# Nanobody mutations against the molybdopterin synthase sulfur carrier subunit

The target was the molybdopterin synthase sulfur carrier subunit from Pseudomonadota.

Target sequence: MIHVKFFASVRERVGSAEMQLACPPGGFTVEEVLTMVEGQAMTELRDAHLLASLNQQHVSFTASVKDEDEVAFFPPVTGG

Starting nanobody, numbered sequentially along the chain: QVQLQESGGGLVQPGGSLRLSCAASGFTFTFLLDSWVRQAPGEGREWVSRIFVKGNLTYYADSVKGRFTIARDNVKNTLYLLMDSLKSDDTAVYYCARLVYDGEAGISYYYWGQGTQVTVSS

The two are predicted to dock like this:
């Protein structure tokens, strides 16, 4: 399984803190994981500010995801 | 339970065409990702094409680009693979694989068909 986590406003828009996705032959890219999430949640998450991590490391959406990886989606932090 | 059945395979000459279908019966889910996978004798399974429900985005293996077209009919809950310009290398058993997300369990599953034989020979 690929373990997907959602934080902050992304979590609210998805309606869940997490998903588990079966890993296809050849794996996914982070972008493809996002496509699956948007399909399941029936919502648009994709925008220029959306961030992703792979195993707790910030990555681009072209990064390769393999079975048992953790992918997280979250907005940029807007601190004081 | 969910049952997937491929059809439309057969014997065809090189350059010929076939249309494969994958029908689902039993308990019906929304499929998030549909794929065609093939296996030639003595080889492992090779990914051929996939279509994401979101945006109807389609992807093809390099070996079939420009010759195969994946499509789905959401009303009939049927997945198709249109194969044109068939070559002997396309000879294989073709399987559909359809991914469902179980929102209550928070996980997804693949359902696999039984396969349909495609033979391309002169």
């Amino acid at each position: 399984m690929i373990h997907v986590k959602f934080f902050a406003s992304v979590r609210e828009r998805v309606g869940s803190a997490e998903m588990q996705l079966a890993c296809p032959p050849g794996g996914f890219t982070v972008e493809e994981v996002l496509t699956m999430v948007e399909g399941q949640a029936m919502t648009e998450l994709r925008d220029a500010h959306l961030l992703a991590s792979l195993n707790q490391q910030h990555v681009s959406f072209t990064a390769s995801v393999k079975d048992e990886d953790e992918v997280a989606f979250f907005p940029p932090v807007t601190g004081g | 339970q969910v049952q997937l059945q491929e059809s439309g395979g057969g014997l065809v000459q090189p350059g010929g065409s076939l249309r494969l279908s994958c029908a689902a019966s039993g308990f019906t889910f929304t499929f998030l990702l549909d794929s065609w996978v093939r296996q030639a004798p003595g080889e492992g399974r090779e990914w051929v094409s996939r279509i994401f429900v979101k945006g109807n985005l389609t992807y093809y293996a390099d070996s079939v680009k420009g010759r195969f077209t994946i499509a789905r009919d959401n009303v009939k809950n049927t997945l198709y693979l249109l194969m044109d310009s068939l070559k002997s290398d396309d000879t294989a058993v073709y399987y559909c694989a359809r991914l469902v997300y179980d929102g209550e369990a928070g996980i997804s599953y693949y359902y696999w068909g039984q396969g349909t034989q495609v033979t391309v020979s002169s």

All structures and binding effects described here were predicted by computer, and none was measured in an experiment.

## CDR2 and its neighbouring loops

Trial 1 made L32T in the binder's CDR1 and R50Y in CDR2, and this form was predicted to grip the target less tightly than the starting design. A leucine became smaller and more polar, while a positive charge gave way to an aromatic ring. Neither design could be placed reliably on the target, so contacts could not explain the result. The start remained the parent, meaning the best design so far.

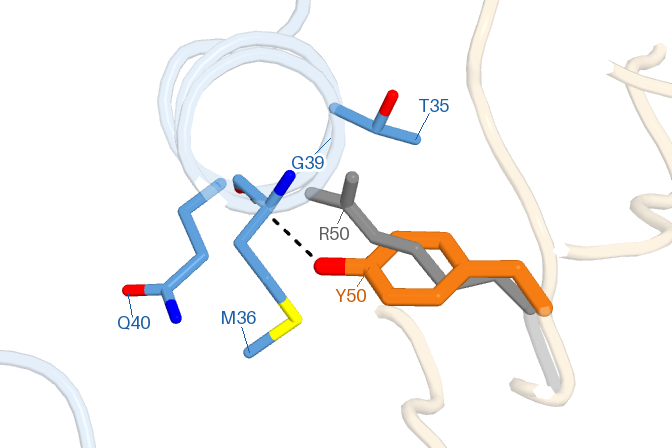
R50Y near target T35, M36, G39 and Q40, with the old binder laid onto the new pose, the old side chain gray, the new one orange and target residues blue. In every panel, a dashed line is a polar contact in that particular model; a bond that most other predictions lack is treated as absent in the text.

Trial 2 paired K54Q in CDR2 with Y101N in CDR3, and in the prediction this variant looked like a worse binder than the parent. Neutral amides replaced a charge and a ring. With the binding position still uncertain, the loss could not be traced to either.

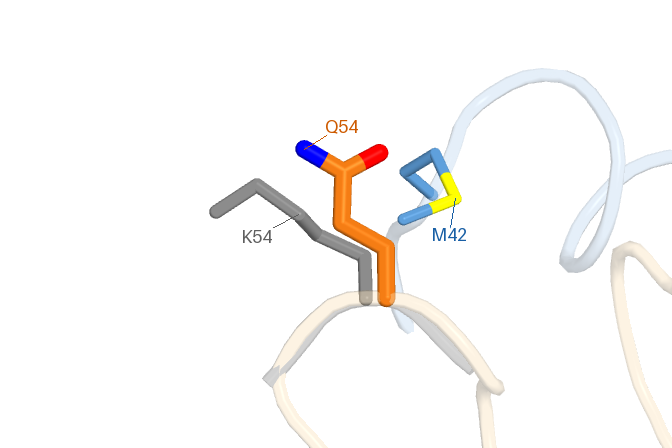
K54Q near target M42, with the old binder laid onto the new pose.

In trial 3, F52K in CDR2 and L99Y in CDR3 yielded a looser predicted binder. One mutation traded a hydrophobic ring for a flexible, charged chain, and the other added aromatic bulk. Again there was no dependable complex to interpret, and both were dropped.

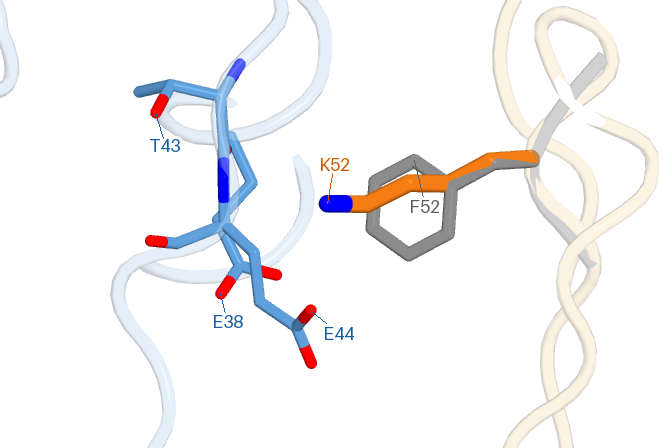
F52K near target E38, T43 and E44, with the old binder laid onto the new pose.

Trial 4 combined F52I in CDR2 with S108G in CDR3, and the computed interface was better than the parent's. The binder now settled into a defined position. Its I52 rested against E32 and T35 on a target helix, while G108 formed backbone-to-backbone hydrogen bonds with target Q20, in a strand, and A22 just beyond it.

Glycine has no side chain and can adopt backbone angles that serine disfavors, which may have let CDR3 lie along the strand. Isoleucine may also have fitted the helix better than a broad ring. The two effects could not be separated, and both mutations entered the new parent.

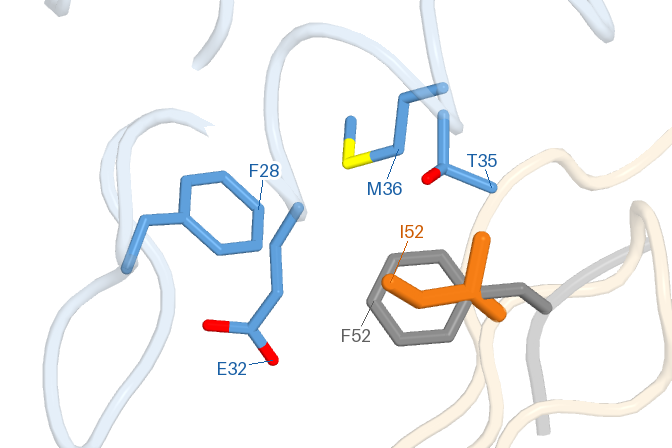
F52I beside target F28, E32, T35 and M36.

## CDR3 along the target strand

With I107L and G108H in CDR3, the trial 5 variant was predicted to engage the target less well than the parent. Binder I107 had grazed target M1 and Q20, whereas L107 made no lasting contact. H108 lay against target L21 and A22 and hydrogen-bonded to Q40, but the glycine's backbone bonds were gone.

The changes spread further. Binder G106 lost its backbone bond to target Q20, Y101 left target M19, and Y110 left target A22. New packing of binder L33 on target P24 and binder L99 on target A22 apparently did not make up for the lost backbone pairing.

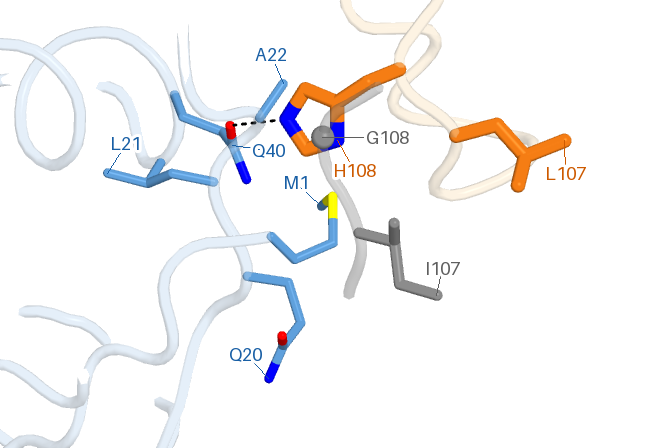
G108H and I107L with target M1, Q20, L21, A22 and Q40.

After Y101R and Y110E in trial 6, predicted binding deteriorated sharply. In the parent's CDR3, Y101 had leaned on target M19 and Q40, and Y110 on target A22 and P24. The variant had no reliable placement. Tyrosine rings offer flat surfaces to methionine, alanine and proline, so charged replacements that prefer water were probably a poor match.

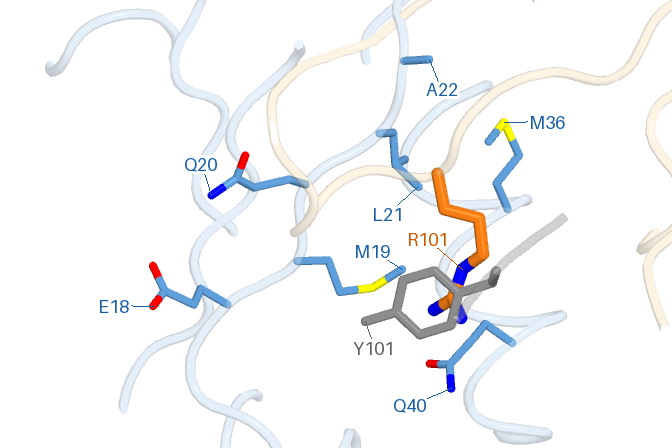
Y101R laid onto the earlier design's pose, near target M19, L21, M36 and Q40.

Trial 7 introduced Y101W and Y109E, and this form was predicted to hold the target far less tightly. Binder Y109 had only brushed target A22, yet the variant lost its defined position. Tryptophan may have been too large for the space Y101 occupied by target M19 and Q40, or the new charge may have disturbed CDR3.

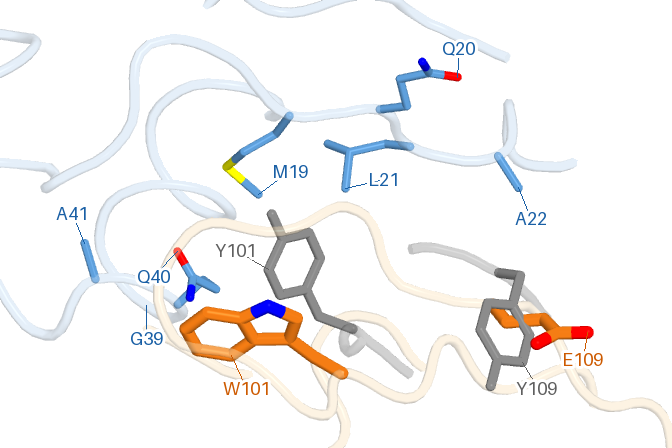
Y101W and Y109E laid onto the earlier design's pose, near target M19, A22 and Q40.

Trial 8 made G103P and I107V in CDR3, and the modelled variant looked like a better binder than the parent. Position 103 had no consistent target contact as either glycine or proline. V107 packed against target Q20, where isoleucine had only skimmed M1 and Q20.

Proline restricts the backbone and might have helped hold the loop in shape. Valine keeps the branching near the backbone that favors an extended strand, with one carbon fewer to accommodate. Either could have contributed, and both were carried forward.

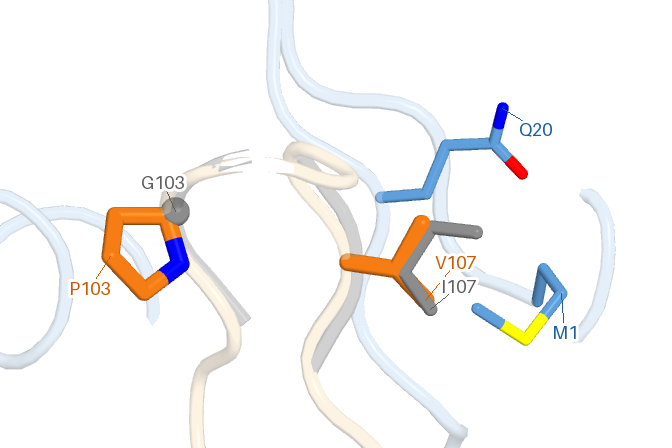
I107V and G103P with target M1 and Q20.

In trial 9, G108K and Y110L, applied to this new parent, yielded a much looser predicted binder. G108 had bonded to the backbone of target Q20 and A22, and Y110 had covered target A22, C23 and P24. No trustworthy complex emerged for the variant. Lysine plausibly hindered the close approach of the backbones, while leucine offered the target loop less surface than a ring.

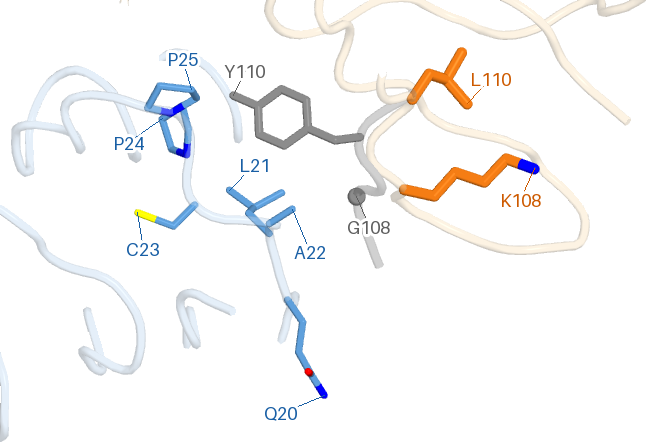
Y110L and G108K laid onto the earlier design's pose, along target Q20 to P25.

Trial 10 tested Y101L with V107Y, and the computed interface was far worse than the parent's. Binder Y101 had contacted target M19 and Q40, and V107 target Q20, but their replacements could not be located with confidence. Hydrophobicity alone may have been insufficient at 101, although a bulky ring between the two backbone-bonding glycines could equally have caused the loss.

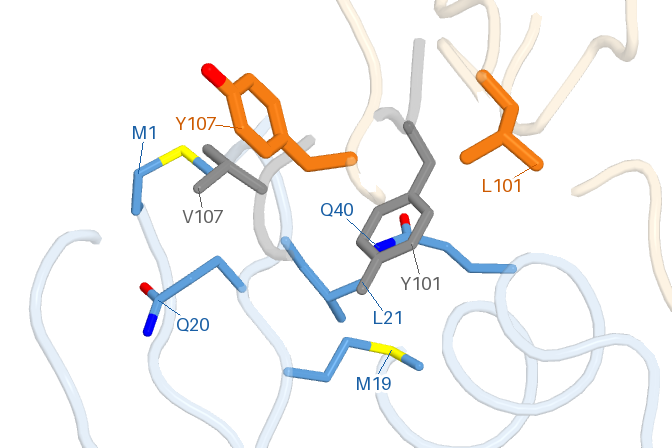
Y101L and V107Y with target M1, M19, Q20, L21 and Q40.

## The helix face and the strand edge

With I52L in CDR2 and G106Y in CDR3, the trial 11 variant engaged the target less well than the parent in the model. L52 kept the contacts with target E32 and T35 and added M36. Y106 preserved the backbone bond to target Q20 and also reached S16 and M19. Meanwhile, binder L33 lost its contact with target M36. Both mutated residues thus touched more of the target, and the contacts did not clearly explain the decline.

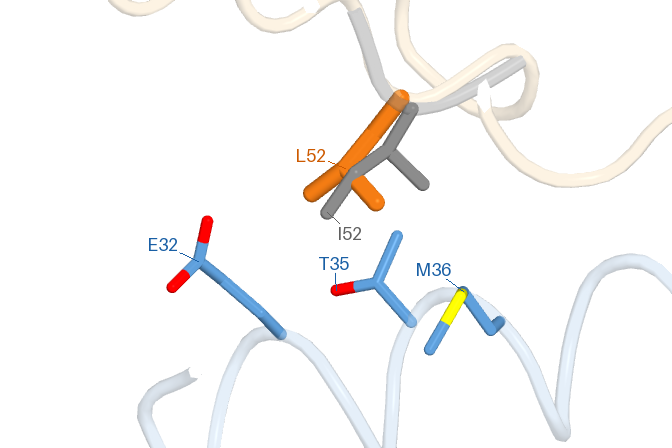
I52L beside target E32, T35 and M36.

After L32W in CDR1 and G106W in CDR3, expected binding fell steeply in trial 12. Binder L32 had nestled against target M36 and Q40, and G106 had bonded to the backbone of target Q20. With two tryptophans the binding position became uncertain, suggesting that at least one site lacked room for so large a side chain.

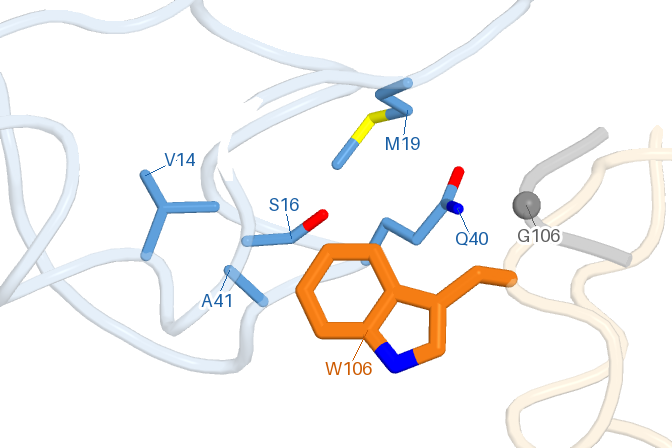
G106W with target V14, S16, M19, Q40 and A41.

Trial 13 brought L33I in CDR1 together with G108R in CDR3, a form predicted to grip the target much less tightly. L33 had rested on target F28 and M36, and G108 had paired with target Q20 and A22. The variant found no dependable position. Arginine may have obstructed the strand pairing, consistent with the histidine and lysine trials, though isoleucine's different branching could also have mattered.

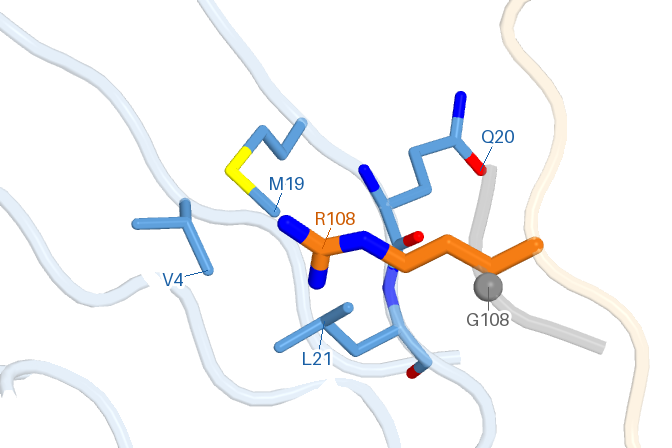
G108R laid onto the earlier design's pose, near target V4, M19, Q20 and L21.

Trial 14 made L33E in CDR1 and K54Y in CDR2, and in the prediction this variant looked like a far better binder than the parent. E33 only grazed target F28 and M36, where leucine had packed. Y54 retained lysine's contacts with target T35, E38 and G39 but gave up its salt bridges to E38 and E44. Elsewhere, binder R50 gained packing against target F28, as did framework residue R45 against target P25.

Exposed salt bridges often contribute little because water competes for the charges, and a ring may have covered the helix better near target G39, which has no side chain. E33 might instead have helped by letting its neighbours shift. Neither mutation was tested alone, and both passed into the parent.

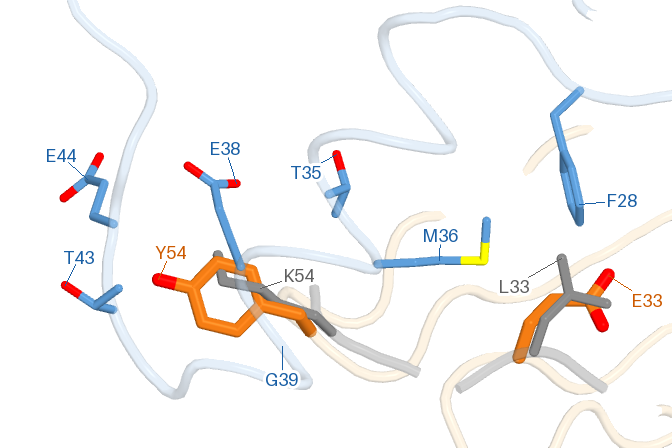
K54Y and L33E with target F28, T35, M36, E38, G39 and E44.

## Around target E32 and Q40

In trial 15, Y59H in CDR2 and Y101N in CDR3 yielded a far looser predicted binder. H59 kept tyrosine's packing against target E32 and added a hydrogen bond to it. Binder R50 also gained packing there, while R45 lost target P25. N101 reached only target Q40, whereas Y101 had also covered M19 and L21. Uncovering those hydrophobic residues probably cost more than the new hydrogen bond returned.

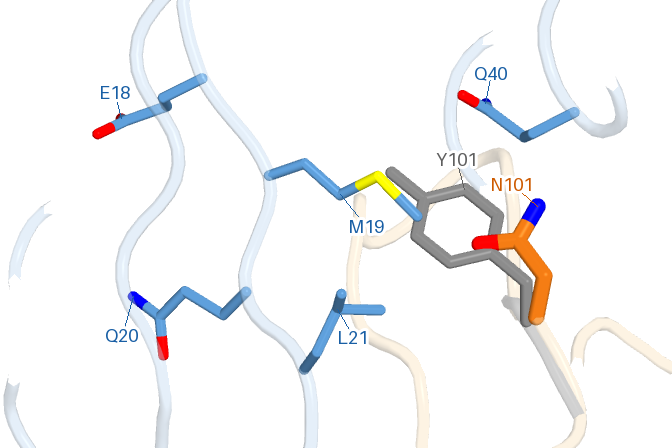
Y101N with target E18, M19, Q20, L21 and Q40.

Trial 16 restored two starting residues through I52F and G108S, and the computed interface was far worse than the parent's. I52 had sat against target E32, T35 and M36, and G108 had bonded to target Q20 and A22. Reverting them left the binder without a reliable placement again. The mutations adopted since trial 4 apparently could not substitute for this pair, though which member mattered more remained open.

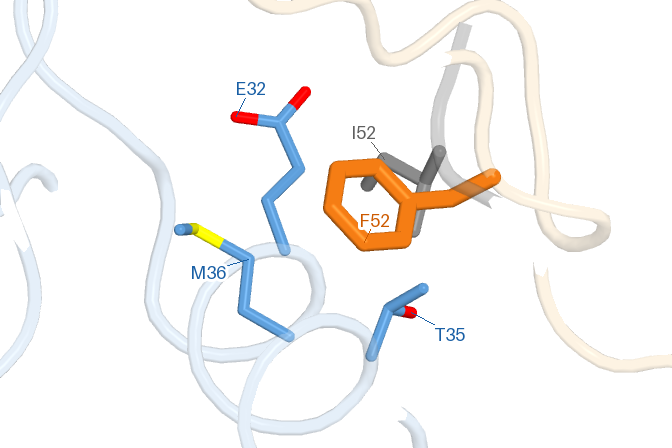
I52F beside target E32, T35 and M36.

With Y101T and V107S in CDR3, the trial 17 variant was predicted to engage the target less well than the parent. T101 packed against target Q40 and hydrogen-bonded to it, but no longer reached M19 or L21. Binder V107 had only light contact with target M1 and Q20 in this parent, and S107 merely brushed Q20. As with asparagine, a small polar residue at 101 seemed unable to replace the ring's reach across the strand.

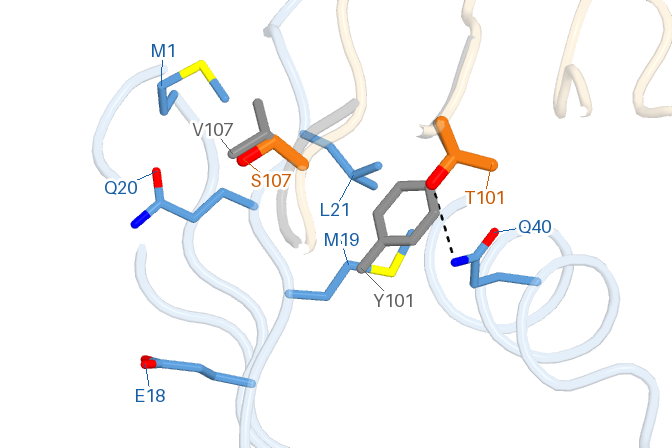
Y101T and V107S with target M1, M19, Q20, L21 and Q40.

## The whole interface

The best design overall came from trial 14 and was predicted to bind far better than the start. It carried L33E, F52I, K54Y, G103P, I107V and S108G, and its interface was modelled with confidence.

Final sequence: QVQLQESGGGLVQPGGSLRLSCAASGFTFTFLEDSWVRQAPGEGREWVSRIIVYGNLTYYADSVKGRFTIARDNVKNTLYLLMDSLKSDDTAVYYCARLVYDPEAGVGYYYWGQGTQVTVSS

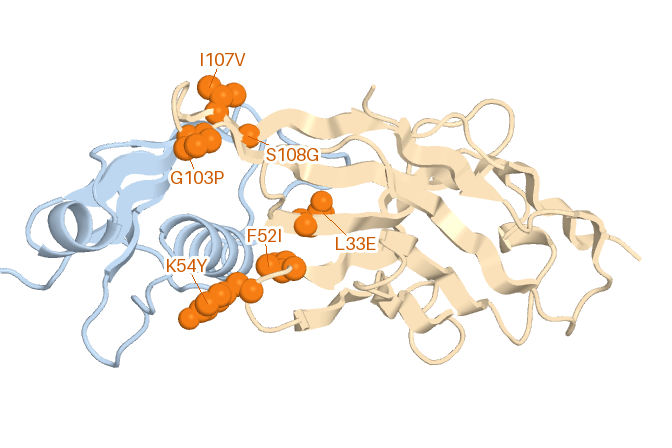
The whole final complex, with the target pale blue, the binder pale orange and side chains that differ from the start as orange spheres.

Along the target strand, the predictions favored glycines at binder positions 106 and 108, with backbone bonds to target Q20 and, from G108, to A22. They favored a tyrosine on either side, Y101 over target M19, L21 and Q40, and Y110 over target A22 and P24. P103 and V107 were favored as a pair, and framework residues R45 and W112 extended the interface to target P25.

On the helix, the favored binder used medium-sized hydrophobic side chains, L32 against target M36 and Q40, and I52 against target E32, T35 and M36. Binder Y54, favored together with E33, covered target T35, E38 and G39, while Y59 met target E32. Binder R50 supplied a positive charge for a salt bridge to target E32, along with packing on F28 and a hydrogen bond to the backbone of G27.

The predictions disfavored variants that added side chains at binder positions 106 or 108, replaced the tyrosines at 101 or 110, or put large rings at 32 or 52. Because mutations always came in pairs, these preferences for individual positions remained inferences. Extra contacts generally did not compensate when the strand's backbone pairing or its aromatic cover was lost.